# Nanobody design against an HNH nuclease domain-containing protein

The target is an HNH nuclease domain-containing protein from Actinomycetota.

Target sequence, possibly one domain of the protein: MEATQRATPADAPATVVEFARSYNERIVRQRHHQPLFRSAVIHAYERKCAVCRLPFTELLDAAHIKSDAEGGPAKVANGLALCKIHHGAFDANIIGISPDYVVQVRHSVLETFDGPTLQHAIKEMHGERLRQIPQSRSEKPDRDLLAERFETFRQAS

Starting nanobody, numbered sequentially along the chain: QVQLVESGGGLVQTGDSLRLSCAASGRTSSIYWLGWFRQAPGKERELVAAILSSGSYAYYADFAKGRFTISRDNAKNMLYLRMSSLKPEDTAVYYCAARDRDASGTDEDDFDYWGQGTQVTVSS

Folding the sequences together gives this model.
Amino acid sequence: MEATQRATPADAPATVVEFARSYNERIVRQRHHQPLFRSAVIHAYERKCAVCRLPFTELLDAAHIKSDAEGGPAKVANGLALCKIHHGAFDANIIGISPDYVVQVRHSVLETFDGPTLQHAIKEMHGERLRQIPQSRSEKPDRDLLAERFETFRQAS
Amino acid sequence: QVQLVESGGGLVQTGDSLRLSCAASGRTSSIYWLGWFRQAPGKERELVAAILSSGSYAYYADFAKGRFTISRDNAKNMLYLRMSSLKPEDTAVYYCAARDRDASGTDEDDFDYWGQGTQVTVSS
């Protein structure tokens, strides 16, 4: 399981990380992260991005609303299925999600003009509700956790 | 708080099927995930399959997909692992495990309660 062992990335397979991972076994050993959170979150969102409904799981991440480092629970209600663009935007506080499931875009980004990705994937989502959330009440994004995270977004804006 | 007792292990031949059972007792209403792990000698313990306590979703490791089925009976507080097309590399001690819904997430795959394990040996 974990507590994280030793310089090895979570994705490493049975082989050790290659540069000749030394050590007494400070090398390497296969990390054993099991992706339950990701699998459950993406399933609950029907394999679609919560913001834009992009339906390709290869381009989806399971984002934490409250991070592990801050004690966020490993539950679907603390998760959002987000495509790579919206996940990056969420983590960078380019977008926030209100406790009412409304997407908000950082003010300075709304004032920026650029090509179609910024326009259609980011700016046009401002003020829109999430387009995909779990149907089960217990799996819907936790509104209290969203409120905490949204305050961080507002302070960074 | 939660006690887990596995049964159903044994010696079988390649290609056989086997069903493991896990009886959960104690404060079972706090459980969020139930799962099966296995550990072969000299190897790290690895997740085989897990199911949400609601039953709404089950996860399988790649080696288990298509061969193993996790299920539960809520009324009896039982968890099952039905294993088919067994191979020698499935030889391991199999553990039932549970994750508490109140555990703070430092690692989404950490489980709080563990059974004693049941040996499965698959001969060639």
């Amino acid at each position: 399981m974990e507590a994280t062992q030793r310089a090895t990335p979570a994705d490493a397979p049975a082989t050790v990380v290659e540069f000749a991972r030394s050590y007494n076994e400070r090398i390497v050993r296969q990390r054993h992260h099991q992706p339950l959170f990701r699998s459950a979150v993406i399933h609950a969102y029907e394999r679609k991005c919560a913001v834009c409904r992009l339906p390709f799981t290869e381009l989806l991440d399971a984002a934490h609303i409250k991070s592990d480092a801050e004690g966020g629970p490993a539950k679907v209600a603390n998760g959002l299925a987000l495509c790579k663009i919206h996940h990056g935007a969420f983590d960078a506080n380019i977008i926030g999600i209100s406790p009412d499931y409304v997407v908000q875009v950082r003010h300075s980004v709304l004032e920026t003009f650029d090509g179609p990705t910024l326009q259609h994937a980011i700016k046009e989502m401002h003020g829109e509700r999430l387009r995909q959330i779990p149907q089960s009440r217990s799996e819907k994004p936790d509104r209290d956790l969203l409120a905490e995270r949204f305050e961080t977004f507002r302070q960074a804006s | 708080q939660v006690q887990l007792v596995e049964s159903g292990g044994g010696l079988v031949q390649t290609g056989d099927s086997l069903r493991l059972s896990c009886a959960a007792s104690g404060r079972t209403s706090s459980i969020y995930w139930l799962g099966w792990f296995r550990q072969a000698p000299g190897k790290e313990r690895e997740l085989v399959a897990a199911i949400l306590s609601s039953g709404s979703y089950a996860y399988y490791a790649d080696f288990a997909k298509g061969r193993f089925t996790i299920s539960r009976d809520n009324a009896k507080n039982m968890l099952y692992l039905r294993m088919s097309s067994l191979k020698p590399e499935d030889t391991a001690v199999y553990y039932c495990a549970a994750r508490d819904r109140d555990a703070s997430g430092t690692d989404e795959d950490d489980f709080d309660y563990w059974g004693q394990g049941t040996q499965v040996t698959v001969s060639s």

Nothing here is measured in an assay: all structures and effects on binding are a model's predictions.

## Around target L36 and A74

What happens when the starting binder takes W33I in CDR1 and S56K in CDR2?

Result: The design is a poorer predicted binder, so the starting sequence remains the parent, the best design so far on which the next is built. In the parent, binder W33 lies against target L36 and A40, and binder S56 hydrogen-bonds to target E139. The variant cannot be placed reliably, so its contacts are unknown. Isoleucine may cover this nonpolar patch less well than tryptophan, but either substitution could be responsible.

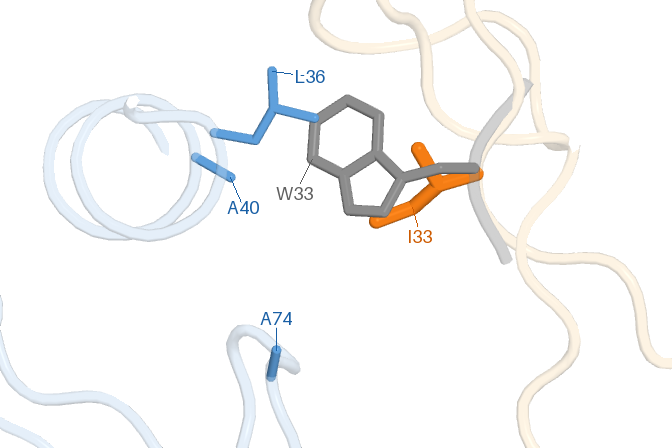
W33I laid onto the parent's pose near target L36, A40 and A74, with the old side chain gray, the new one orange and target residues blue. The close-ups each come from a single predicted structure, whose polar contacts are dashed; the discussion ignores those that don't recur across predictions.

How does the binder respond to G105S and F111H, both in CDR3?

Result: Computed binding goes down, and neither substitution is kept. Binder G105 only grazes target D68, G71, G72 and P73, while binder F111 rests on target L36. The model finds no dependable pose for the variant. Histidine is probably a less suitable partner for leucine than the nonpolar phenylalanine, and serine may restrict a bend that glycine allows, but the two effects are not separated.

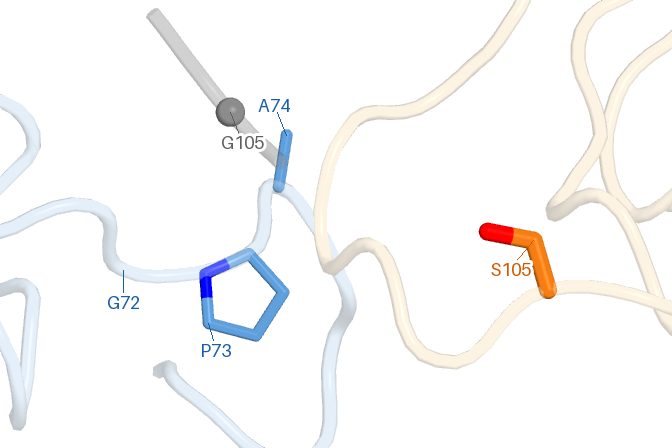
G105S laid onto the parent's pose, with target G72, P73 and A74.

What does R99Q in the binder's CDR3 do alone?

Result: The design is predicted to bind more tightly and becomes the parent. Binder R99 makes only glancing contact with target A74. Q99 has no steady partner on the target, and the pose shifts. Removing a positive charge may change how the loop settles, but the contacts do not explain the gain.

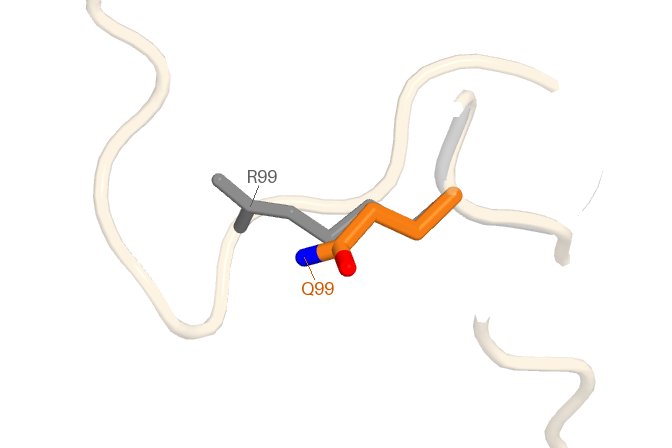
R99Q with the old binder laid onto the new pose, and no target residue close enough to be drawn.

## CDR1 and the target loop at K75 and V76

What follows from the binder substitutions Y32E in CDR1 and D109Q in CDR3?

Result: Predicted binding is far weaker, and the parent stays. Binder Y32 lies along target K75 and hydrogen-bonds to the backbone of target V76, whereas binder D109 just brushes target H33, Q34 and F37. The variant's placement is uncertain. Glutamate might seem a natural partner for lysine, but it has neither a ring to lay against the lysine's carbon chain nor a hydroxyl to donate a hydrogen bond. That makes Y32E the likelier cause, though it is not isolated.

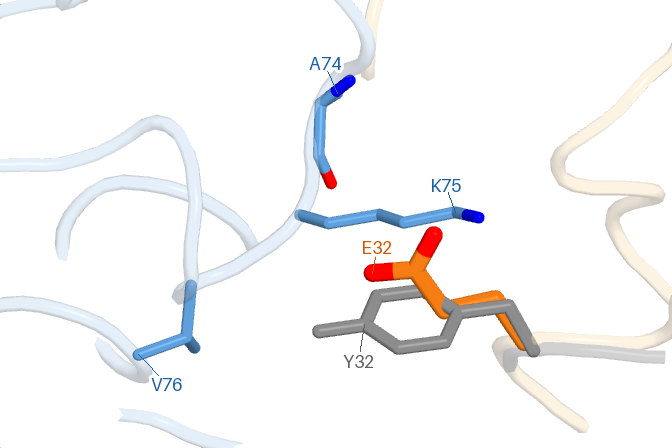
Y32E laid onto the parent's pose, with target A74, K75 and V76.

How does the binder fare with Y32W and, in CDR3, D107N?

Result: This is a much poorer predicted binder, and both substitutions are dropped. Binder D107 has no lasting target contact in this parent, so attention falls on binder Y32 and its hold on target K75 and V76. Tryptophan is aromatic too, but it is bulkier and carries its hydrogen-bond donor in a different place. No trustworthy pose shows how it would sit.

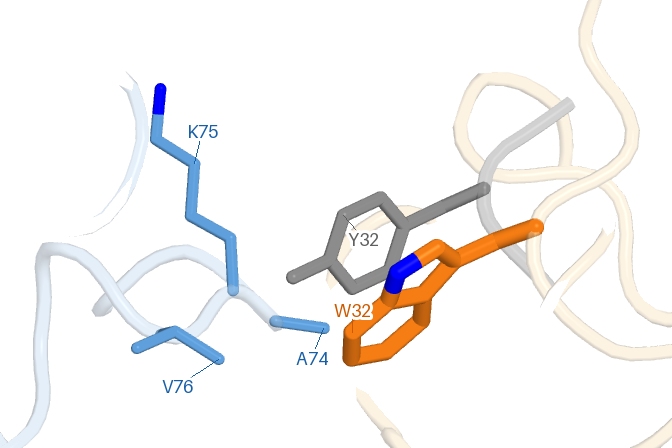
Y32W beside target A74, K75 and V76.

What if Y32W is the binder's only substitution?

Result: Computed binding again falls steeply, leaving the parent unchanged. The model cannot settle on a pose, and this time D107N plays no part, so Y32W is enough for a large loss. The site at target K75 and V76 appears to need something more specific than an aromatic side chain.

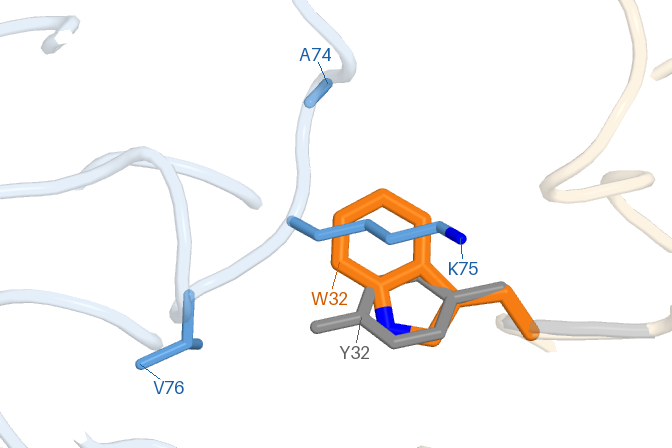
Y32W laid onto the parent's pose, with target A74, K75 and V76.

## The target helix from P35 to H43 and the neighboring loop

What is the effect of Y57R in the binder's CDR2 together with E108G in CDR3?

Result: The pair is predicted to impair binding and is not carried forward. Binder Y57 covers target S39, A40 and H43. R57 hydrogen-bonds to S39 and still meets H43, but gives up A40. Binder E108 hydrogen-bonds to target H64 while sitting near the like charge of target D68, and G108 loses both interactions, only skimming target H33 and A74.

The pose also shifts. Binder D109 gains a hydrogen bond to the backbone of target F37, while those from binder Y32 to target V76 and binder S56 to target E139 disappear. The cost may therefore be spread across the interface.

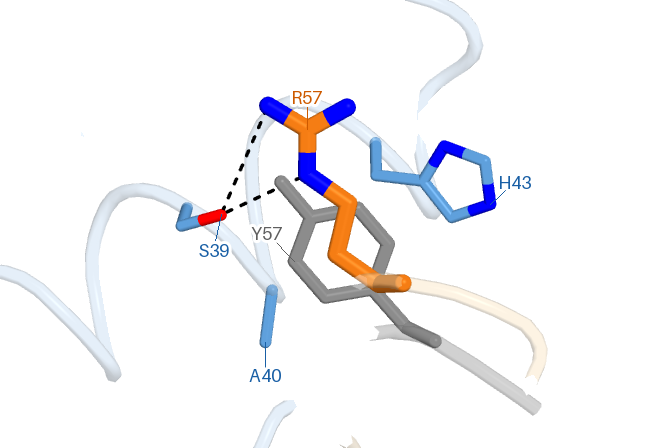
Y57R beside target S39, A40 and H43.

What does Y59K in the binder's CDR2 change?

Result: The design is predicted to bind far more weakly, so Y59 stays. In the parent, this tyrosine sits against target P35, L36 and S39, and with lysine there the binder has no reliable placement. A flat ring suits proline and leucine surfaces, and a flexible, charged chain is probably a poor replacement.

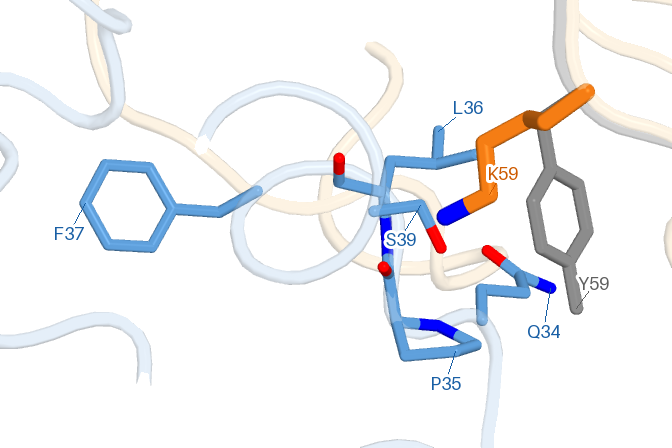
Y59K laid onto the parent's pose, with target Q34, P35, L36, F37 and S39.

How do the binder substitutions Y32D and Y57I perform together?

Result: Computed binding drops sharply, and the parent is retained. The design removes both the ring at target K75 and V76 and the ring over target S39, A40 and H43, and its own contacts cannot be established. Aspartate is probably too short to stand in for tyrosine, and branched isoleucine offers no flat face to the helix. The share of each in the loss is unknown.

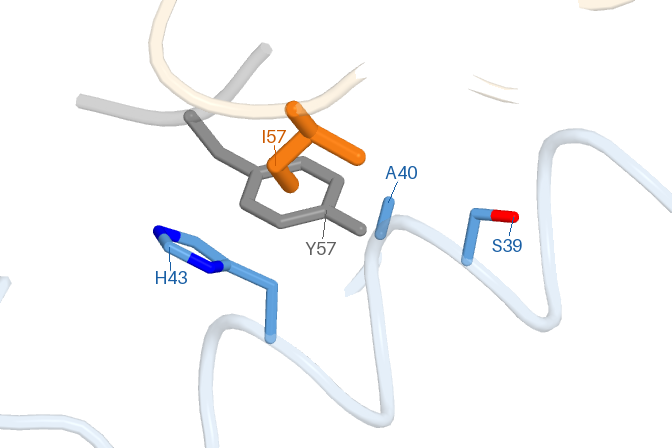
Y57I beside target S39, A40 and H43.

What comes of S104T in the binder's CDR3?

Result: Predicted binding is stronger, and T104 joins Q99 in the parent. Neither the serine nor the threonine holds a steady target contact at this stage, although the pose moves. Threonine's extra methyl group could favor a useful loop shape, but no direct contact accounts for the result.

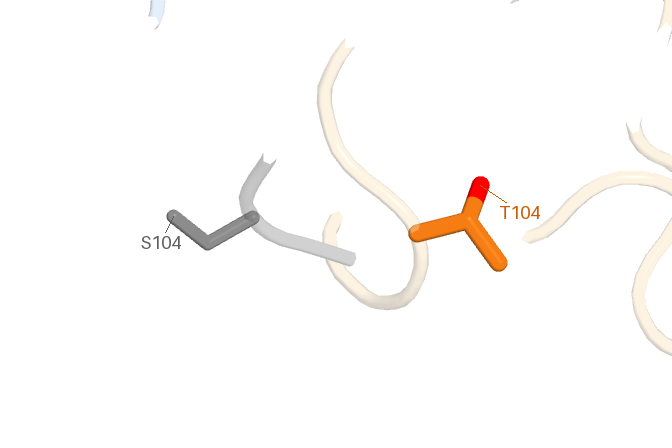
S104T with the old binder laid onto the new pose, and no target residue near enough to be drawn.

How does the new parent respond to Y57A?

Result: The design is a far poorer predicted binder and is set aside. Where binder Y57 spans target S39, A40 and H43, A57 reaches only H43, and the pose shifts. Since this substitution comes alone, it suggests that broad coverage of the helix by position 57 matters.

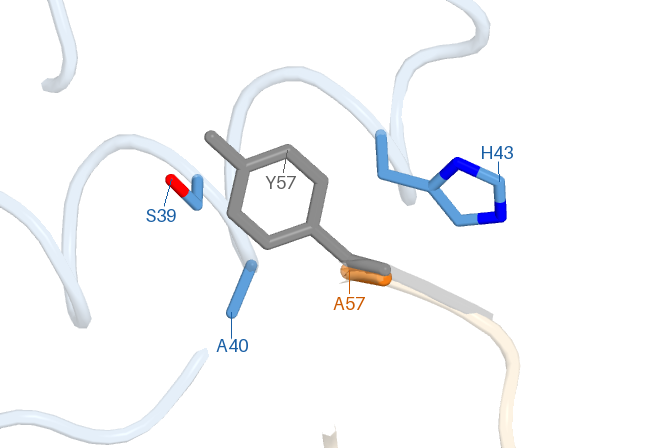
Y57A with the old binder laid onto the new pose, beside target S39, A40 and H43.

What happens with Y32F in the binder's CDR1?

Result: The substitution is predicted to impair binding severely, and Y32 is kept. The variant yields no clear pose. Phenylalanine retains the ring that lies on target K75 and lacks only the hydroxyl, which points to the hydrogen bond with the target V76 backbone as important. A need for both tyrosine's shape and its hydroxyl would also fit the designs with glutamate, aspartate and tryptophan here.

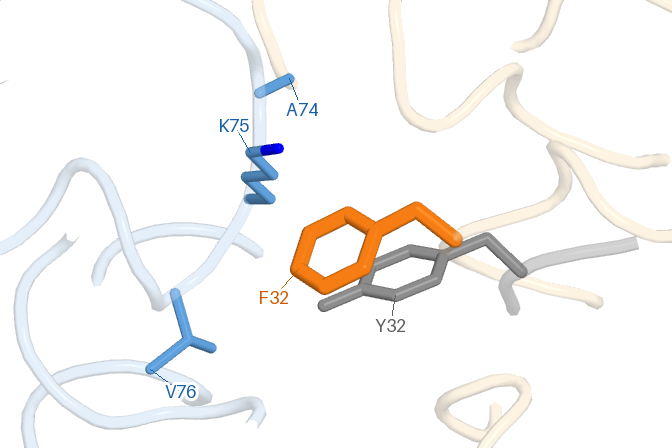
Y32F beside target A74, K75 and V76.

## CDR2 and CDR3 between the target helix and loop

What do Y57F and E108V do to the binder as a pair?

Result: Computed binding goes up, and both substitutions enter the parent. Binder F57 covers target S39, A40 and H43 just as tyrosine does, so the hydroxyl seems dispensable at this position. Binder E108 rests on target A74 in the outgoing parent, whereas V108 lies against target P35 and L36. Binder D107 also gains contact with P35. Trading a charge for a small nonpolar group plausibly suits that patch, though neither substitution is tested alone.

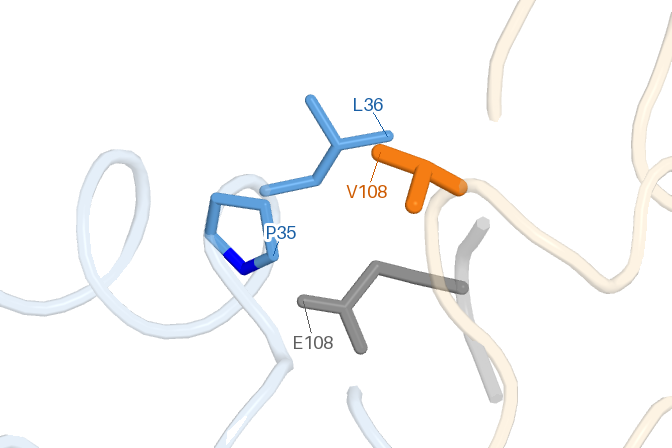
E108V with the old binder laid onto the new pose, beside target P35 and L36.

Where do R101A and V108F, both in the binder's CDR3, lead?

Result: Predicted binding is weaker, and the parent stands. Binder R101 only brushes target K75, and A101 is similarly loose against target A74 and K75. The larger change is at binder position 108, where phenylalanine leaves target P35 and L36 for target F37, H64, D68, G72, P73 and A74.

In the shifted pose, binder D107 hydrogen-bonds to target Q34 but loses its contacts with target P35 and L36, including a hydrogen bond to the L36 backbone. Binder D109 takes up a bond to that backbone and touches Q34. The large ring may pull CDR3 out of a better arrangement, so wider contact need not mean better predicted binding.

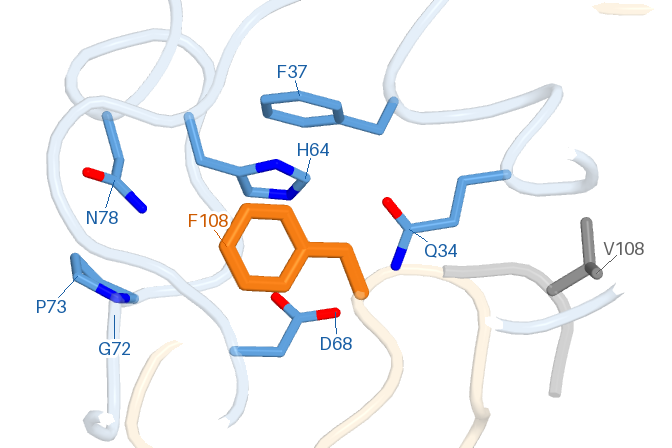
V108F with the old binder laid onto the new pose, among target Q34, F37, H64, D68, G72, P73 and N78.

What if the binder takes F57Y along with D107S?

Result: The design is predicted to bind much more weakly, and neither substitution is kept. Either ring at binder position 57 covers target S39, A40 and H43. Binder D107, however, lies against target Q34, P35 and L36 in this parent and hydrogen-bonds to the backbone of L36 and F37, while S107 merely grazes target H33. Binder V108 also loses target P35 and L36, although binder T106 picks up L36.

Aspartate is well suited to accepting hydrogen bonds from exposed backbone amides near the start of a helix. Its removal is the likelier cause, but a contribution from F57Y cannot be excluded.

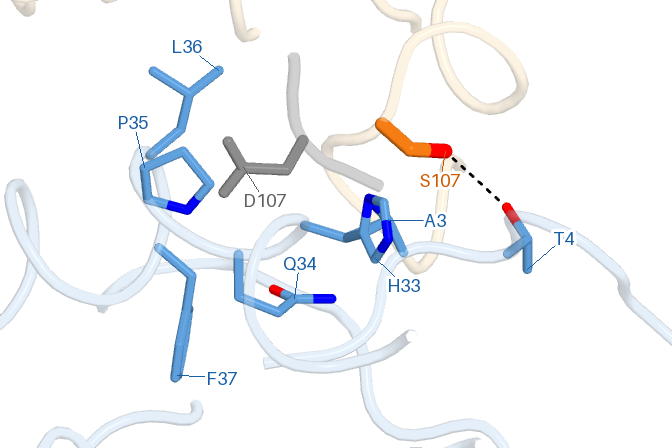
D107S with target A3, T4, H33, Q34, P35, L36 and F37.

How do S54T in CDR2 and R101D in CDR3 affect the binder?

Result: The pair is predicted to improve binding, and this design becomes the parent. Binder position 54 has no consistent target contact before or after. Binder D101 settles against target K75, which R101 hardly reaches. Binder A103 gains a backbone-to-backbone hydrogen bond with target A74, while binder D107 loses contact with target P35. Replacing a positive charge with a negative one beside lysine is a plausible explanation, although no salt bridge is identified and S54T may contribute.

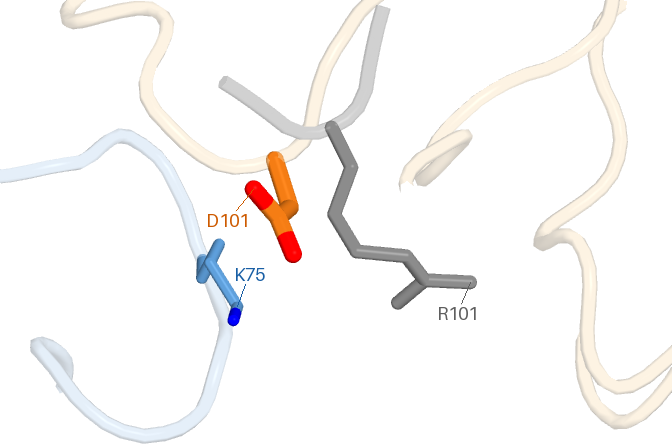
R101D beside target K75.

## The whole interface

The best design carries S54T, Y57F, R99Q, R101D, S104T and E108V. It is a far better predicted binder than the starting nanobody, and its interface is modelled with confidence.

Final sequence: QVQLVESGGGLVQTGDSLRLSCAASGRTSSIYWLGWFRQAPGKERELVAAILSTGSFAYYADFAKGRFTISRDNAKNMLYLRMSSLKPEDTAVYYCAAQDDDATGTDVDDFDYWGQGTQVTVSS

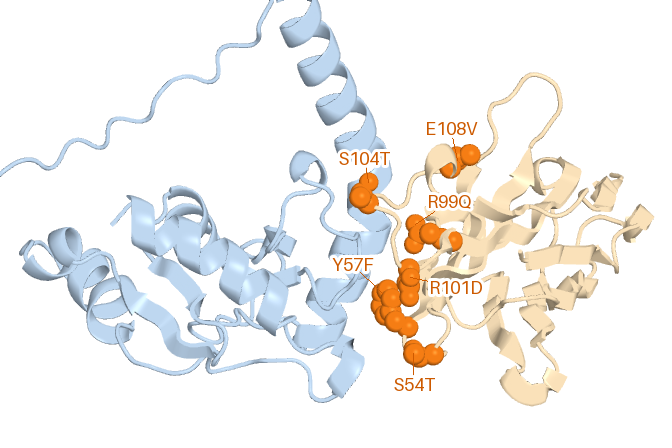
The whole final complex, with the target pale blue, the binder pale orange and side chains that differ from the start as orange spheres.

At the target loop, the predictions favor tyrosine at binder position 32, lying on target K75 and hydrogen-bonding to the V76 backbone. Even phenylalanine or tryptophan alone causes a large predicted loss. The best design adds binder D101 against target K75, T104 against target G71, and a backbone hydrogen bond from binder A103 to target A74.

Along the target helix, they favor aromatic and nonpolar side chains. Binder W33, L47, A50, Y59, T106 and F111 gather around target L36, with Y59 also covering target P35 and S39. Binder position 57 does best with a flat ring over target S39, A40 and H43, and appears not to need a hydroxyl.

In CDR3, they favor Q99 and T104, each helpful alone for reasons the contacts leave open. Support for D101, D107 and V108 comes only from paired substitutions. D107 and V108 are not among the final pose's main contacts, so their roles seem to depend on how the loop sits.

The predictions argue against replacing binder Y32, shrinking position 57 to alanine or putting lysine at 59. Less directly, they argue against giving up W33 or F111, using arginine or isoleucine at 57, and placing glycine or phenylalanine at 108.